Side-chain replacements in a minibinder against a Clostridium phage XkdN-like protein

The target was a phage XkdN-like protein from Clostridium, possibly a single domain of it: MAIKIEDLLKNKGILDEKISEKTKELTIKSLKENGIGDGKIIIKSLDMDTIQSAIREAKGDMYKSSIIACYKGIIEPNLKDKKLHEGYGCKTNPHGIVNHFLDPSEVKAVSDEISALSGVGRDASEVIEEIKK

The starting design was a minibinder of 63 residues: SRKERIAREAQELNETIFLYDFQNPGKVSNDLAKEFLKIADFVDKSPDRQKSLDLLKSIAKKL

The site was largely helical. One side ran from target Leu46 to Ala69 and included a loop at Lys59 to Asp61; the other ran from target Ile114 to Lys132 and offered a hydrophobic patch of Ala124, Val127, Ile128 and Ile131. All structures and binding effects described here were predicted by computation, and none was measured.

The binder's first helix reached both sides, its second lay along target Arg56 and the nearby loop, and its third met target Ile131. Each mutant was made from and compared with the best design so far, called the reference, which was initially the starting design. Replacements always refer to the binder.

The first mutant, p.Glu15Gln + p.Gly26Ser, ranked far lower than the reference. Binder Glu15 had rested against target Met48 and formed a salt bridge with target Arg122, while Gly26, in a binder loop, had grazed target Met62. The mutant could not be placed on the target with confidence. Losing the charge or the flexibility of glycine may have mattered, but the two were not separated.

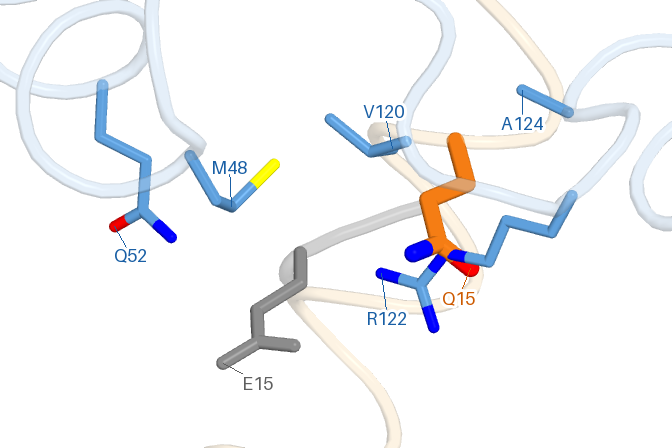
The p.Glu15Gln replacement is overlaid on the reference pose near target Met48, Gln52 and Arg122, with the old side chain gray, the new one orange and target residues blue. Here and below, any dashes link polar atoms that lie close in one sampled model; a bond that most other predictions lack is treated as absent in the text.

With p.Thr16Ser + p.Ala60Ser, predicted binding was greatly reduced. Thr16 in the first helix had nestled among target Ala124, Val127 and Ile128, and Ala60 in the third had met target Ile131. No reliable complex emerged. Serine removed a methyl group at one position and added a hydroxyl at the other, plausibly making both less suited to the hydrophobic patch.

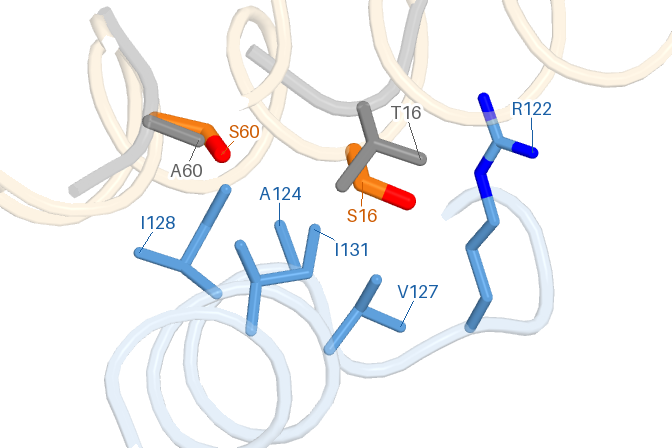
Both p.Thr16Ser and p.Ala60Ser are overlaid on the reference pose beside target Ala124, Val127, Ile128 and Ile131.

The pair p.Phe22Gln + p.Ala60Pro also ranked far lower. Binder Phe22 had occupied a pocket lined by target Leu46, Ile51, Ala69 and Ser115. The new arrangement was uncertain, but chemistry offered two explanations: a polar amide is a poor substitute for a ring in a mostly nonpolar pocket, and proline could have disrupted the third helix.

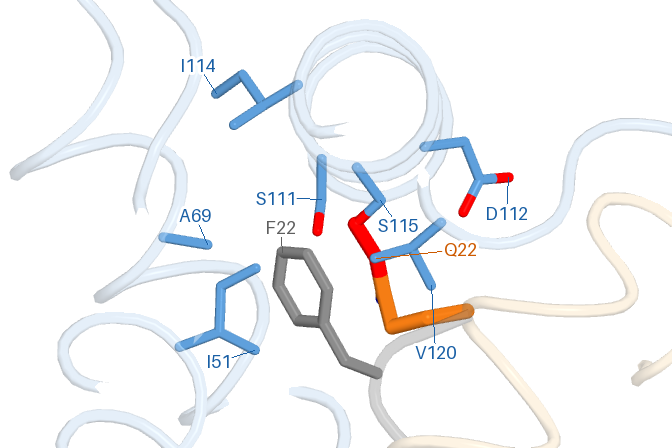
The p.Phe22Gln replacement is shown among target Ile51, Ala69, Ile114 and Ser115.

For p.Ile17Val + p.Ala60Gln, the result was a large reduction in predicted binding. Binder Ile17 had only brushed target Ile128, and the mutant gave no dependable contacts to compare. Valine may have weakened the first helix or its packing, or glutamine may have been too long and polar for the place alanine had held beside target Ile131.

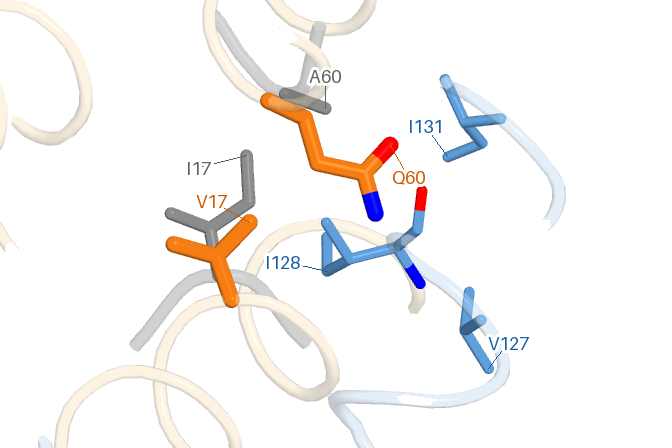
The p.Ile17Val + p.Ala60Gln pair is superimposed on the reference pose with target Val127, Ile128 and Ile131.

The mutant p.Arg49Ser + p.Lys57Ile ranked higher and became the reference. Binder position 49, in a loop, had no lasting contact with the target before or after, and position 57, in the third helix, stayed at the fringe of target Ile131. The contacts did not explain the gain. Two positive charges had gone, so an effect on overall charge or on the binder's own fold was possible.

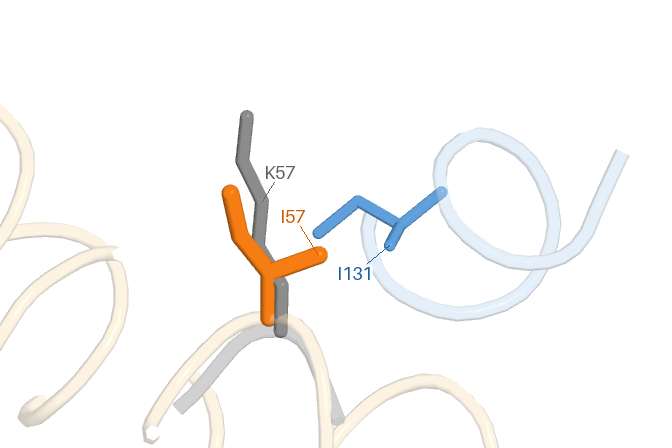
The p.Lys57Ile replacement is shown next to target Ile131.

Predicted binding fell sharply with p.Leu13Val + p.Tyr20Val. In the first helix, Leu13 had covered target Ile131, and Tyr20 had spread across target Ala124, Ser125 and Ile128. The mutant's placement was unresolved. Valine is shorter than either residue and less comfortable in a helix, so it probably covered this patch less well.

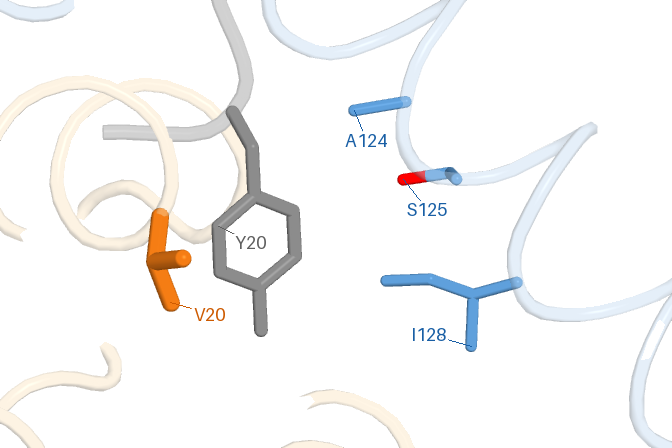
The p.Tyr20Val replacement is drawn with target Ala124, Ser125 and Ile128.

Next came p.Leu37Phe + p.Ala60Val, which ranked lower. In the second helix, Phe37 kept leucine's contacts with target Arg56 and Lys59 and added Ile55, while binder Val60 reached target Ile128 as well as Ile131. Binder Phe22 also gained target Ile55, but binder Leu19 lost target Met48 and binder Ala33 lost target Gly60. The added bulk may have made local contacts at the expense of the overall fit.

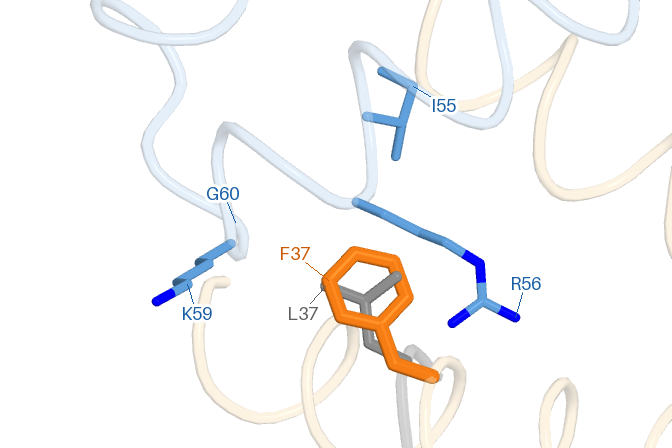
The p.Leu37Phe replacement appears beside target Ile55, Arg56, Lys59 and Gly60.

The triple mutant p.Phe18Tyr + p.Ile57Val + p.Leu63Asp ranked far below the reference. Binder Phe18 had lain against target Gln52, Ile55 and Arg56, and the binder's terminal Leu63 against target Ile128, with a backbone hydrogen bond to target Lys132. Binder Ile57 had been marginal. Without a trustworthy complex, a charge beside target Ile128 and an extra hydroxyl on the ring were only suspects.

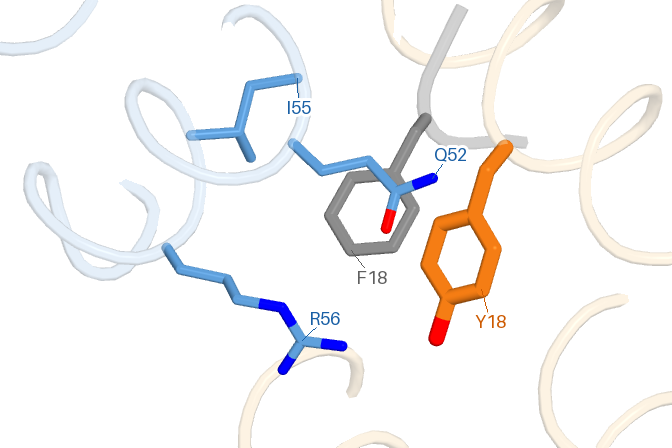
The p.Phe18Tyr replacement is laid over the reference pose with target Gln52, Ile55 and Arg56.

Combining p.Leu13His + p.Leu37Phe greatly reduced predicted binding. Histidine put a polar ring where leucine had met target Ile131, and no clear binding geometry remained. Binder Phe37 had been compatible with a defined complex when paired with Val60, so suspicion fell more on His13, although it was never tested alone.

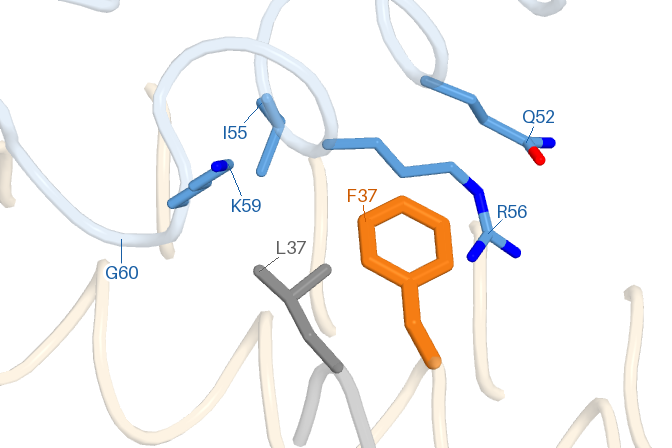
The p.Leu37Phe replacement is overlaid on the reference pose near target Gln52, Ile55, Arg56 and Lys59.

The mutant p.Leu19Val + p.Phe22Trp + p.Gly26Asp ranked much lower. Binder Leu19 had spanned the two sides of the site, touching target Met48, Arg122 and Ala124, close to the pocket that held binder Phe22. The new contacts could not be established. Valine may have been too short, tryptophan too large, or aspartate unsuited to the binder's loop.

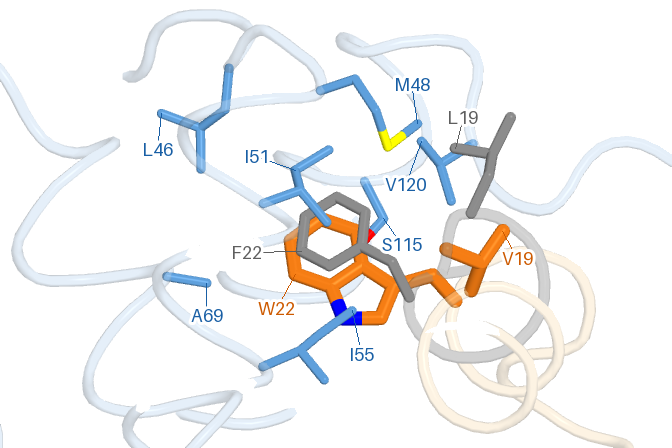
The p.Leu19Val and p.Phe22Trp replacements are shown among target Leu46, Met48, Ile51, Ala69 and Ser115.

With p.Ile59Phe + p.Leu63Tyr, predicted binding was greatly improved, and this mutant became the reference. Phe59, in the third helix, had no persistent target contact, like the isoleucine before it. Binder Tyr63 kept the contact with target Ile128 and the backbone hydrogen bond to target Lys132.

The differences lay elsewhere. Binder Val28 and Ala33 gained target Met62, and binder Asn30 gained target Gly60. Meanwhile binder Glu15 lost its salt bridge, and binder Thr16 and Asp21 drew back from target Ile128 and Ile55, respectively. This suggested that the binder had settled toward the target loop, perhaps through altered internal packing.

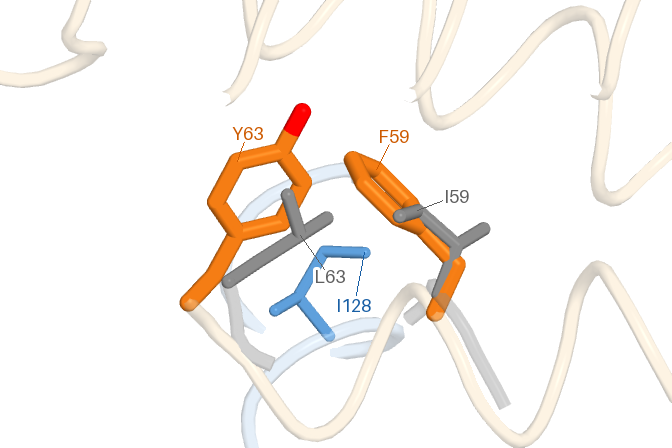
The p.Ile59Phe + p.Leu63Tyr pair is shown with target Ile128.

Predicted binding was essentially unchanged by p.Asp21Ala + p.Ala40Met, so the reference stayed. Position 21 in the first helix still only skimmed target Ile55 and Met62, as position 40 in the second did target Arg56. Binder Glu9 gained target Ile131, and binder Glu12 gained target Val127 and a salt bridge to Arg122. Possibly offsetting this, binder Leu19 and Tyr20 lost target Ala124, and Tyr20 also lost target Ser125.

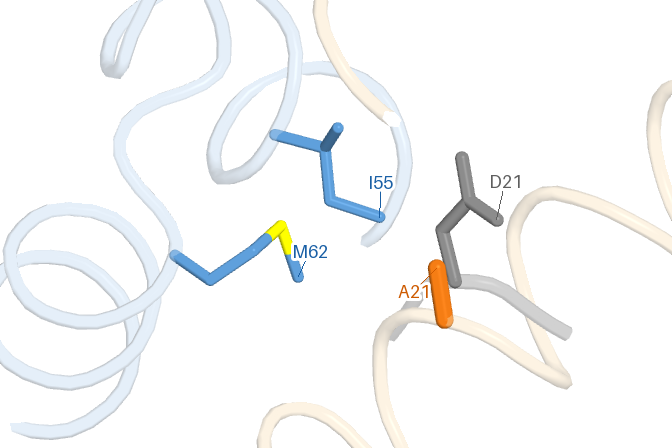
The p.Asp21Ala replacement is drawn beside target Ile55 and Met62.

The pair p.Asn30Asp + p.Ile57Leu ranked far lower. Asn30, in the second helix, had sat against target Gly60 and Asp61 and hydrogen-bonded to the backbone of target Met62. Aspartate lacks the amide's hydrogen bond donor and would bring a negative charge near target Asp61. That seemed a likelier cause than the mild change at binder position 57, but there was no reliable complex to confirm it.

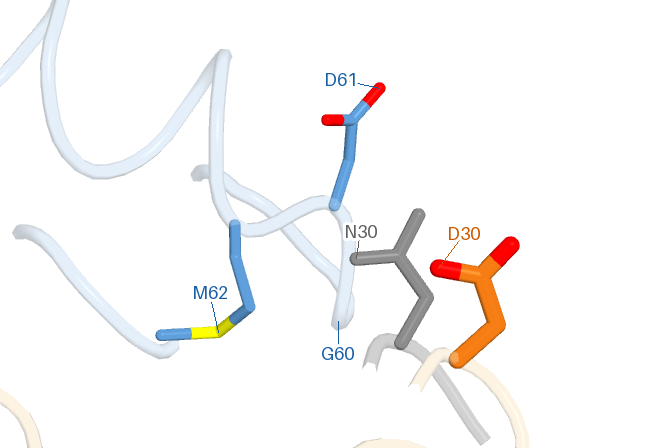
The p.Asn30Asp replacement is superimposed on the reference pose with target Gly60, Asp61 and Met62.

The combination p.Asp21Ala + p.Ala40Met + p.Tyr63Leu ranked higher and was carried forward as the reference. Binder Ala21 and Met40 remained peripheral, and Leu63 touched target Ile128 without the hydrogen bond to target Lys132. Binder Thr16 regained target Ile128, and binder Phe22 gained target Ile114 while losing its backbone hydrogen bond to target Ser115. Binder Pro25 and Val28 lost target Met62.

Since the first two replacements together had been neutral, the comparison favored leucine over tyrosine at position 63 in this background. It also suggested, without proving it, that Phe59 had driven the earlier large gain.

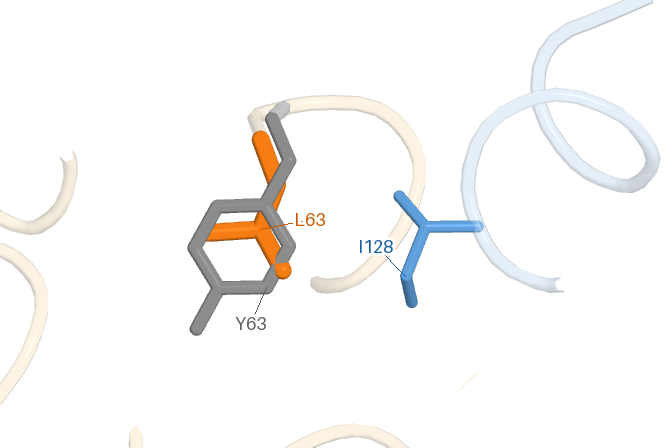
The p.Tyr63Leu replacement appears next to target Ile128.

The mutant p.Tyr20Phe + p.Ala60Val ranked about level with the reference and was not kept. Binder Phe20 retained target Ala124, Ser125 and Ile128, suggesting that the ring mattered more than its hydroxyl. Binder Val60 again added target Ile128, with no evident benefit. Its tolerance here pointed to Phe37 as the likelier liability in their earlier pairing.

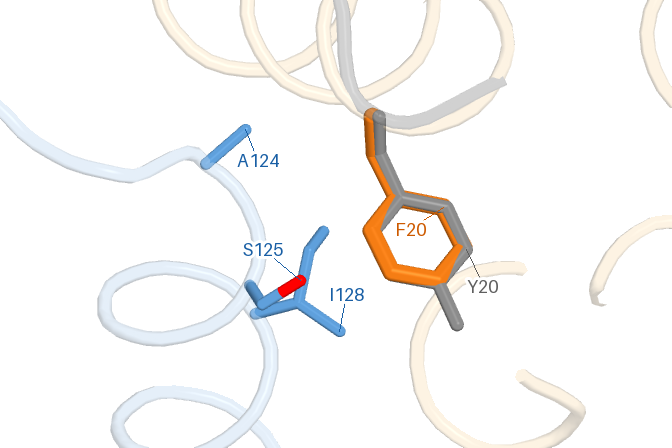
The p.Tyr20Phe replacement is shown against target Ala124, Ser125 and Ile128.

Predicted binding was reduced with p.Glu15Gln + p.Ser49Lys. Binder Gln15 still met target Met48 and binder Lys49 made no regular target contact, while binder Phe22 lost target Ile114. The reference already lacked the Glu15 salt bridge, so its loss could not be the explanation. Both replacements made the binder more positive, which may have been unfavorable.

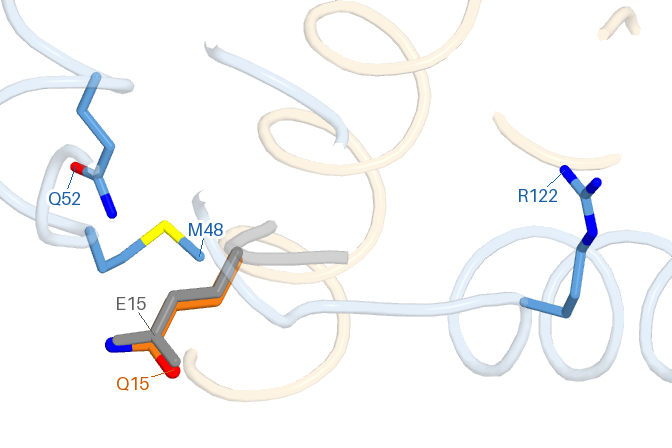
The p.Glu15Gln replacement is drawn with target Met48, Gln52 and Arg122.

For p.Glu15Arg + p.Asn30Ala, the ranking dropped steeply. Binder Arg15 kept target Met48 but brought a positive charge near target Arg122. Binder Ala30 lost the hydrogen bond to target Met62 and retained only a glancing contact with target Gly60. Binder Ala33 and Lys34 lost target Met62 and Gly60, respectively, although binder Pro25 regained Met62. A looser hold on the loop, charge repulsion or both could have been responsible.

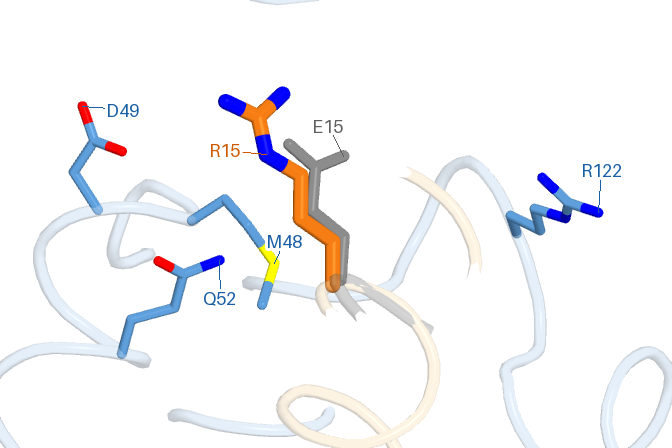
The p.Glu15Arg replacement is shown near target Met48, Asp49, Gln52 and Arg122.

The best design overall carried p.Asp21Ala + p.Ala40Met + p.Arg49Ser + p.Lys57Ile + p.Ile59Phe. It ranked far higher than the start, and its interface was predicted with confidence. Its sequence was: SRKERIAREAQELNETIFLYAFQNPGKVSNDLAKEFLKIMDFVDKSPDSQKSLDLLISFAKKL

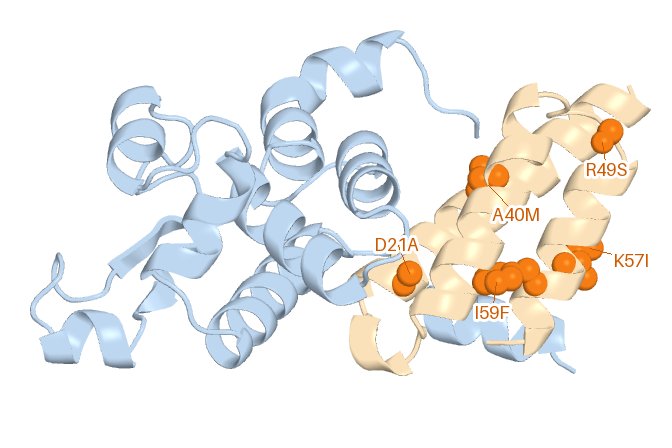
The whole final complex is shown with the target pale blue, the binder pale orange and the side chains that differ from the start as orange spheres.

The predictions favored keeping the central interface intact, since every retained replacement lay at its edge or away from the target. Replacements were always made in groups, so preferences at single positions remained inferences. On the binder's first helix, the favored set was Phe22 in the pocket around target Ile51 and Ala69, Phe18 against target Ile55, and Leu13, Thr16, Leu19 and an aromatic ring at position 20 along the target surface from Arg122 to Ile131.

On the second helix, the predictions favored Asn30 for its hydrogen bond to the backbone of target Met62, and leucine over phenylalanine at position 37. Binder Ala33 and Lys34 against the target loop, and binder Asp44 paired with target Arg56, were part of the interface but never varied. Near the binder's end, alanine or valine at position 60 and leucine at 63 suited the hydrophobic patch, with Ile57 and Phe59 nearby. The predictions argued against polar or shortened side chains at the hydrophobic contacts, extra bulk at binder positions 22 and 37, loss of the amide at 30 or the glycine at 26, and a more positive charge at 15 and 49.